# Reshaping a nanobody against arsenate reductase

The surface this nanobody covered on arsenate reductase from Gammaproteobacteria centred on a helix, acidic at one end and rich in leucine at the other. Neighbouring strands added small hydrophobic patches, while loops offered glycines, asparagines and exposed backbone.

Target sequence: MSLVTLYHNPNCSKSRQTKALLEKKDVTFTTIEYLKTPLSAEEIMDLASLLGVNVRDMTRSGETAYKEQELAKAGNNQLANAIAVSPILLQRPIVVKGNNARICRPPEKVLELLD

Starting nanobody: QVQLVESGGALVQPGGSLRLSCAASGFTDSIILMRWYRQAPGKEREWVAAINRNKGFPTYEDSVKGRFTISRDDARNTVYLQMNSLKPEDTAVYYCAARVPDPELGRTTLALKSHWGQGTQVTVSS

A model of the two together, with the target as the first chain:
Amino acid sequence: MSLVTLYHNPNCSKSRQTKALLEKKDVTFTTIEYLKTPLSAEEIMDLASLLGVNVRDMTRSGETAYKEQELAKAGNNQLANAIAVSPILLQRPIVVKGNNARICRPPEKVLELLD
Amino acid sequence: QVQLVESGGALVQPGGSLRLSCAASGFTDSIILMRWYRQAPGKEREWVAAINRNKGFPTYEDSVKGRFTISRDDARNTVYLQMNSLKPEDTAVYYCAARVPDPELGRTTLALKSHWGQGTQVTVSS
């Protein structure tokens, strides 16, 4: 049985909509509110690997923390450390199932994991 | 129960190439992803490259992008790191790690622990 984990921000509408889709499909899943329980840099690197992207592709470049830390030239290690310290930088929602993950923007991308 | 054996480390001149291998055995079906790390003297261990078991998509630290290539041979449960255009700052012990589920860390899909190899020394010096 593959575990399903939702990295969730309840103040984000796409995150709430993704959670609702999981509930509608009667999926058993764990919710992590990553702003309260930040991911470690190693977990951020794990997510990037499961998503098949560079860490920059899961980083919110519009955040003040991004500009203040001058992350535009940062590599994967530095970005992962930055997200671990400033979890607002993490793009959301992210759903992980087994060896697969999706950034669910739009929320319906979660359905690609459920099939 | 997963065991990893690295090989291929050597002394090379700047601009040279090496190919590292990491052979996995034991409960290899439990492996979620494989990564290469390195640790230079007096520094913390840093990740270098990773490959997703499911999609095989490689990711790299910026300092090695374009010079290093991670690849996987599923038939042999082996991951490779091809290192080209080596520089003195690449000198380090290179470790292979397998990321596997650890139920004692929790029930999220990122409740993973590392199984490490013993490391293989790469020295880039004229």

All structures and binding outcomes here were predicted from modelled interfaces rather than measured. Each variant carried substitutions in the nanobody and was compared with the running best, initially the starting design. CDR1, CDR2 and CDR3 are the nanobody's binding loops.

## 1. Threonine 59 to asparagine

Thr59 in CDR2 only grazed the target's Ser49, Val53 and Asn54. Asparagine left predicted binding about the same and was not kept. It formed a hydrogen bond to the target's Val53 backbone, which perhaps merely replaced one to water.

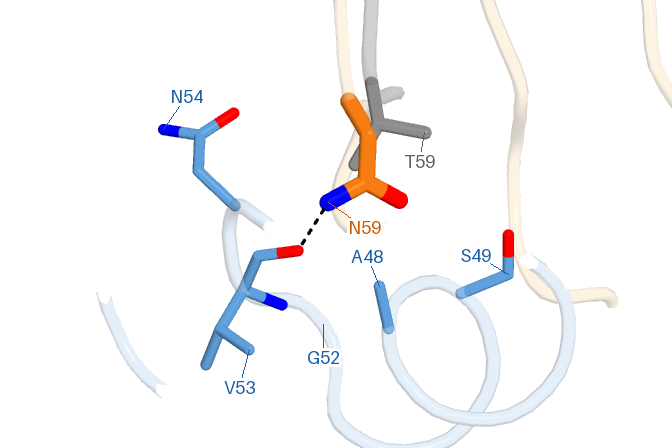
Threonine 59 (gray) to asparagine (orange), with target residues including Ser49, Val53 and Asn54 in blue. Throughout, dashed lines are the polar contacts of just the one model drawn; the discussion ignores those that don't recur across predictions.

## 2. Leucine 33 to lysine

Leu33 in CDR1 rested against the target's Ser49 and Leu50. With lysine, the modelled interface deteriorated sharply. No reliable binding arrangement emerged, possibly because a charge was costly to bury there.

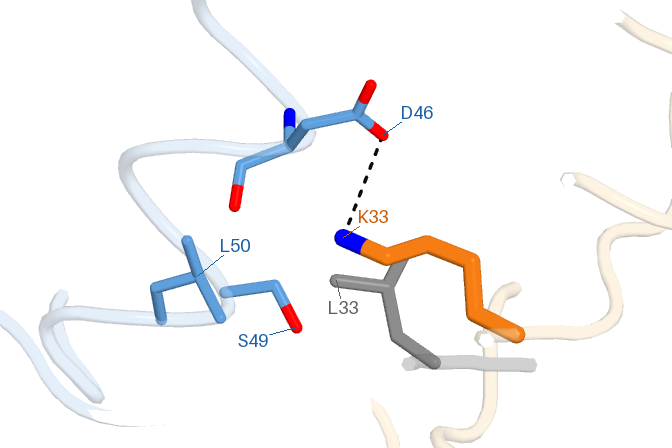
Leucine 33 to lysine, beside target Asp46, Ser49 and Leu50.

## 3. Threonine 109 to arginine, leucine 110 to tyrosine

In CDR3, Thr109 touched the target's Leu3 and Val96 and hydrogen-bonded to its Thr5, while Leu110 met target Tyr7, Glu43 and Leu47. The variant was predicted to bind better and became the running best.

Arg109 lay against target Ile32 and formed a salt bridge with Glu43. Tyr110 took over the backbone bond to target Thr5 and covered Leu50 and Val96, while the nanobody's Thr108 traded its packing for a backbone bond to target Thr30. The loop seemingly matched both charge and shape better, though the two contributions could not be separated here.

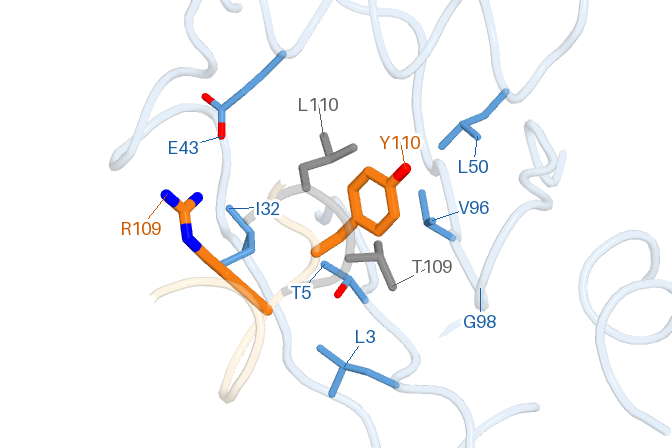
Threonine 109 to arginine and leucine 110 to tyrosine, with target Thr5, Ile32, Glu43, Leu50 and Val96.

## 4. Arginine 99 to lysine, tyrosine 110 to leucine

Arg99 in CDR3 formed salt bridges with target Glu42 and Asp46, and Tyr110 contacted target Thr5, Leu50 and Val96. Together the substitutions were expected to reduce affinity. Lys99 kept both bridges but lost packing against Glu42. Leu110 moved its backbone bond to target Tyr7, and the bond to target Thr30 disappeared. Either change could have been responsible.

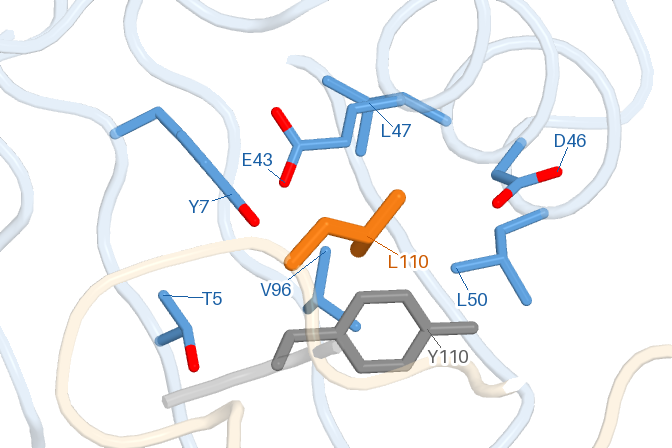
Tyrosine 110 to leucine, near target Thr5, Tyr7, Leu47 and Leu50.

## 5. Leucine 33 to isoleucine

In the running best, Leu33 sat against target Asp46 and Ser49. The modelled interface improved with isoleucine, which was carried forward. Ile33 touched the same residues, and the nanobody's Glu61 lost its hydrogen bonds to target Asn77, so the contacts did not explain the gain. Branching nearer the backbone may have fitted better.

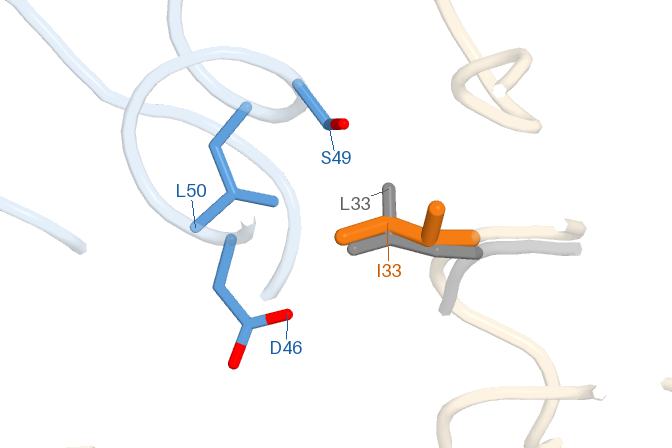
Leucine 33 to isoleucine, against target Asp46, Ser49 and Leu50.

## 6. Isoleucine 32 to leucine, phenylalanine 57 to asparagine

The nanobody's Ile32 leaned on target Asn99, and its Phe57 covered target Gly52 and Val53. This variant was a poorer predicted binder. Leu32 preserved its contact, but Asn57 found no lasting partner. Losing the ring's broad surface was a plausible cause, although leucine may have contributed.

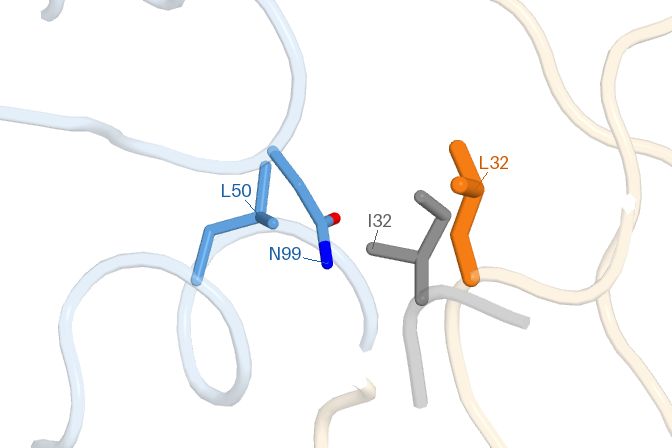
Isoleucine 32 to leucine, with target Leu50 and Asn99.

## 7. Isoleucine 33 to tyrosine

Ile33 nestled against Asp46 and Ser49 on the target helix. Tyrosine was predicted to bind worse, even though it kept both contacts and added hydrogen bonds to Asp46. Taken with the lysine result, this suggested a site suited to a compact, nonpolar side chain.

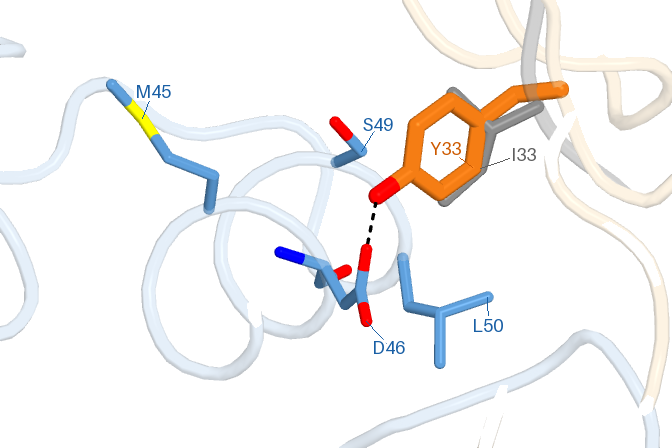
Isoleucine 33 to tyrosine, alongside target Met45, Asp46 and Ser49.

## 8. Asparagine 54 to glutamine, arginine 109 to leucine

The nanobody's Asn54 skimmed target Asn99 and Asn100, while Arg109 engaged target Ile32 and Glu43. Expected affinity fell steeply. Gln54 remained peripheral, and Leu109 only brushed target Leu3 and Thr30. The lost salt bridge and packing seemed the likelier cause, though neither substitution was tested alone.

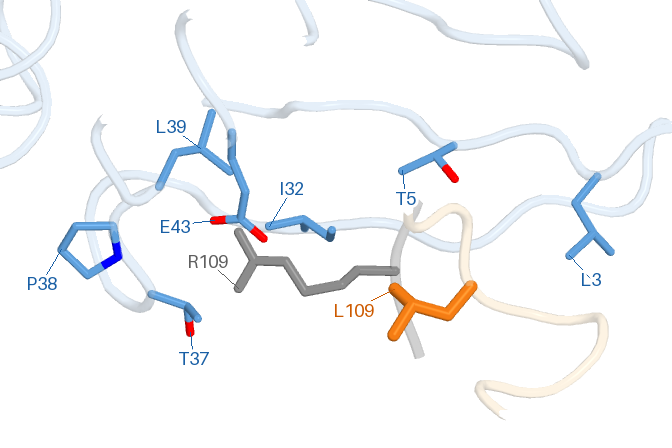
Arginine 109 to leucine, among target Leu3, Ile32 and Glu43.

## 9. Phenylalanine 57 to glutamine, arginine 109 to asparagine

Phe57 lay over target Gly52 and Val53, and Arg109 reached across target Ile32 to Glu43. The result was a far poorer predicted binder. Both amides made only faint contact, and Tyr110 lost its backbone bond to target Thr5. Weakening two separate patches probably compounded the cost.

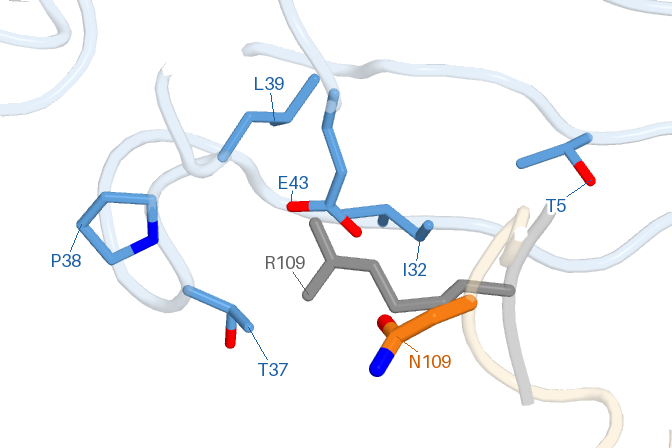
Arginine 109 to asparagine, near target Ile32, Thr37 and Glu43.

## 10. Lysine 55 to tyrosine, arginine 99 to histidine

Lys55 in CDR2 hydrogen-bonded to the target's Leu50 backbone, close to the like charge of target Arg102. Arg99 paired with target Glu42 and Asp46. Replacing both made the modelled interface deteriorate greatly. Neither ring made much contact, and the nanobody's Tyr37 lost its bond to Glu42. Any relief from repulsion was apparently outweighed, with the shorter, mostly neutral histidine a poor partner for two acids.

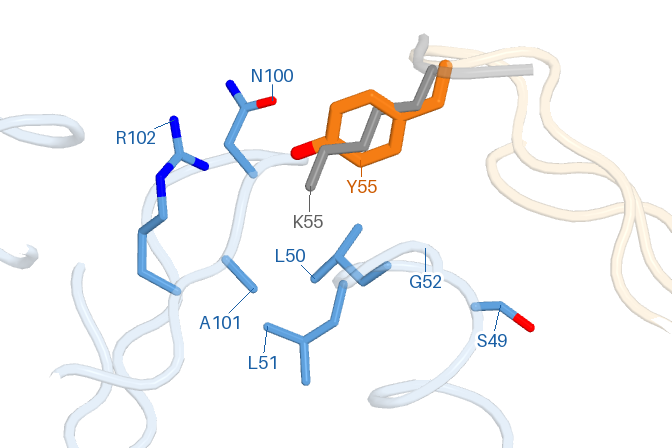
Lysine 55 to tyrosine, beside target Leu50, Asn100 and Arg102.

## 11. Asparagine 52 to aspartate

Asn52 in CDR2 touched target Ser49 and hydrogen-bonded to its backbone. Predicted affinity hardly moved, and the running best stood. Asp52 retained the packing without the bond, suggesting that the bond was worth little.

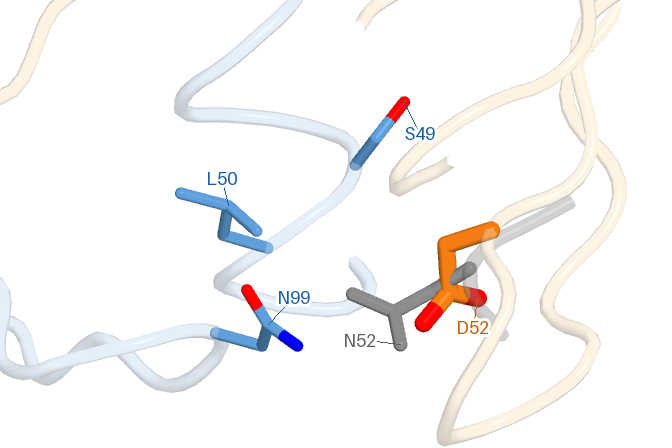
Asparagine 52 to aspartate, with target Ser49, Leu50 and Asn99.

## 12. Arginine 99 to threonine, serine 114 to isoleucine

Arg99 bridged target Glu42 and Asp46, whereas Ser114 in CDR3 scarcely reached Glu42. This pair was predicted to bind much worse. Thr99 hydrogen-bonded to Asp46 and Ile114 pressed against Glu42, but the nanobody shifted, and its Arg35 and Tyr37 lost their polar links to Glu42. The new packing probably could not replace the salt bridges.

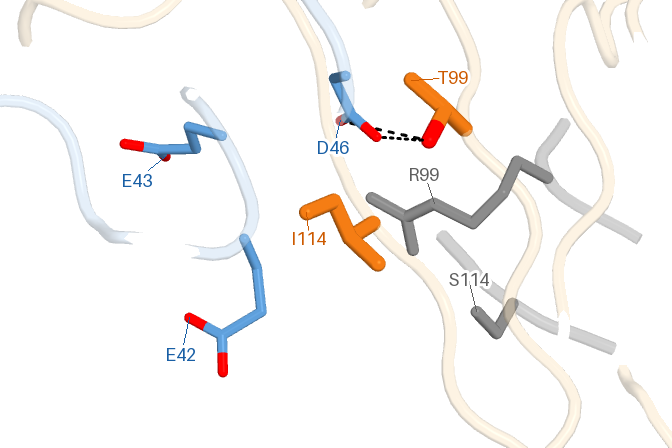
Arginine 99 to threonine and serine 114 to isoleucine, facing target Glu42, Glu43 and Asp46.

## 13. Isoleucine 32 to leucine, serine 114 to alanine

The nanobody's Ile32 contacted target Asn99, and its Ser114 grazed target Glu42. These substitutions were expected to reduce affinity. Leu32 still met Asn99, while Ala114 had no consistent contact. As in variant 6, the nanobody's Asp62 came away from target Gly75, casting suspicion on the shared leucine without isolating it.

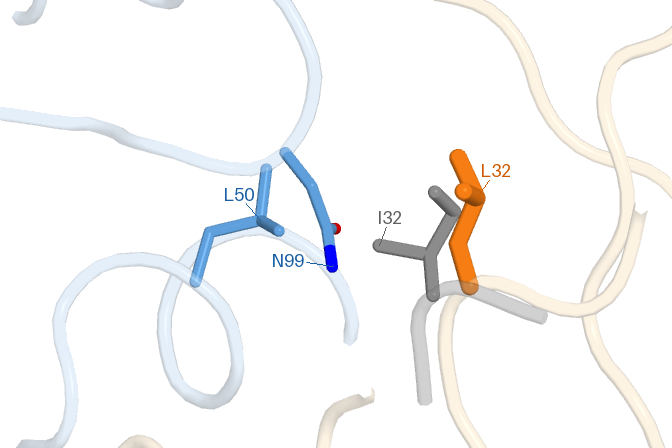
Isoleucine 32 to leucine, next to target Leu50 and Asn99.

## 14. Tyrosine 110 to arginine

Tyr110 covered target Leu50 and Val96, with its backbone bonded to target Thr5. Arginine made a poorer predicted binder. It kept the Thr5 and Val96 contacts and added hydrogen bonds to target Gly98 and Asn99, but left Leu50. This hydrophobic patch appeared to prefer an aromatic ring.

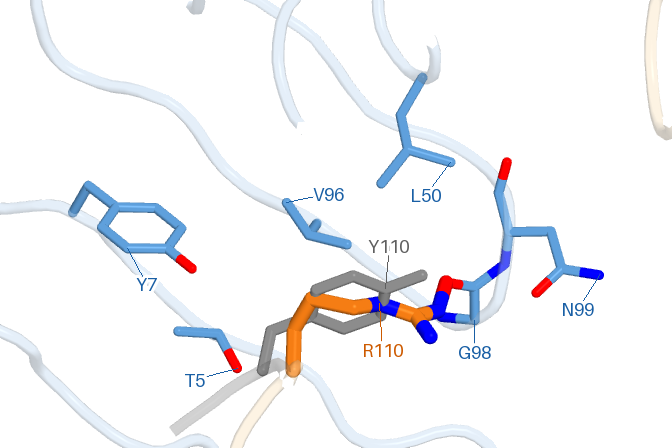
Tyrosine 110 to arginine, among target Leu50, Val96, Gly98 and Asn99.

## 15. Arginine 109 to threonine

Arg109 rested on target Ile32 and paired with Glu43. When the original threonine returned, the modelled interface deteriorated. Thr109 made only glancing contacts and no salt bridge. This single substitution showed that arginine mattered alongside Tyr110, probably through both reach and charge.

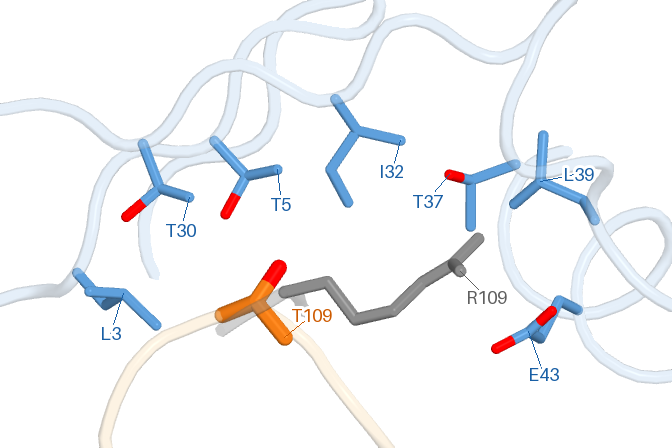
Arginine 109 to threonine, near target Thr5, Thr30, Ile32 and Glu43.

## 16. Arginine 35 to isoleucine

Arg35 in CDR1 formed salt bridges with target Glu42 and Asp46, and both touched and hydrogen-bonded to target Met45. Isoleucine was expected to enhance affinity and joined the running best.

Ile35 had no persistent target contact, and the nanobody's Tyr37 lost its bond to Glu42, so the contacts offered no explanation. Perhaps burying a second arginine near the nanobody's Arg99 had cost more than it returned.

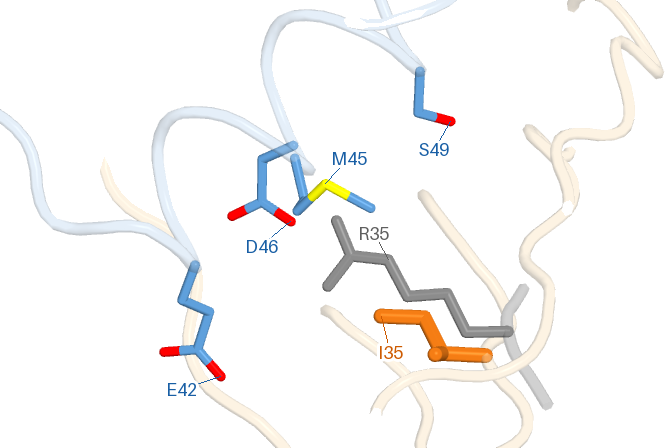
Arginine 35 to isoleucine, opposite target Glu42, Met45 and Asp46.

## 17. Asparagine 52 to arginine

Asn52 still touched target Ser49 and bonded to its backbone. The arginine variant was predicted to bind about equally well and was not retained. Arg52 lay against target Ser49 and Leu50 and bonded to the backbones of Leu50 and Asn99. Immobilising a flexible side chain may have offset those gains.

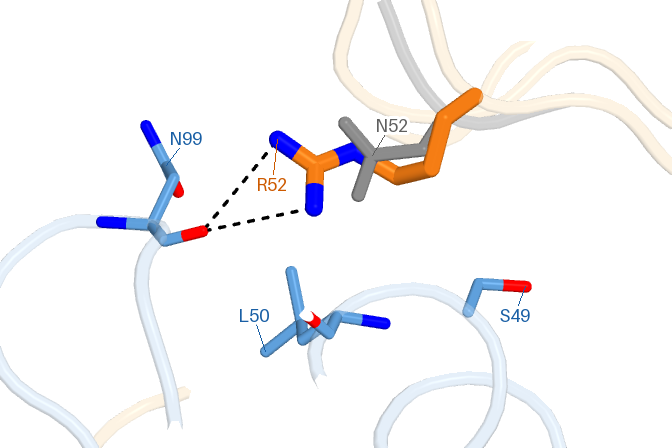
Asparagine 52 to arginine, beside target Ser49, Leu50 and Asn99.

## What this target wants from a binder

The overall best was variant 16, a far better predicted binder than the start, with a confidently modelled interface. It carried the new residues Ile33, Ile35, Arg109 and Tyr110.

Final nanobody: QVQLVESGGALVQPGGSLRLSCAASGFTDSIIIMIWYRQAPGKEREWVAAINRNKGFPTYEDSVKGRFTISRDDARNTVYLQMNSLKPEDTAVYYCAARVPDPELGRTRYALKSHWGQGTQVTVSS

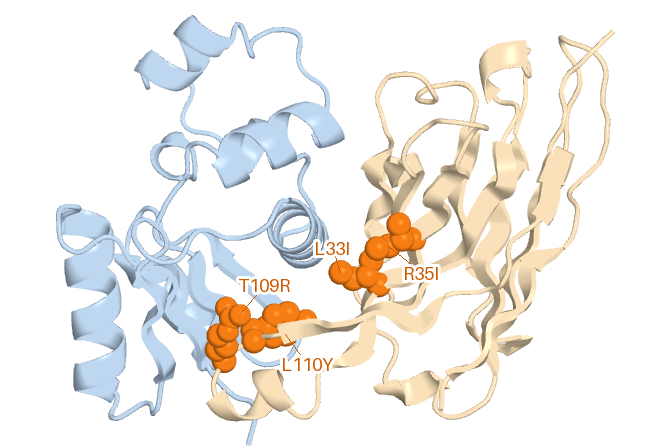
The final complex, with the target pale blue, the nanobody pale orange and the substituted side chains as orange spheres.

The predictions favored arginine at nanobody position 109 for target Glu43, tyrosine at 110 over target Leu50 and Val96, and compact isoleucine at 33 against the helix. Arginine at 99, facing target Glu42 and Asp46, also appeared important, as did the nanobody's Phe57 and Ile32, although these were only changed in pairs. Framework residues Trp47 and Tyr60 held the target's Asn76 and Asn77 region but were never varied.

The predictions disfavored charge or bulk at nanobody position 33, shorter neutral residues at 109, and arginine at 110. Position 35 fared better with isoleucine than with another arginine facing the acids, while 52 and 59 tolerated the substitutions tried. Extra hydrogen bonds alone were a poor guide: the modelled interface favored well-placed positive charges and snug nonpolar packing.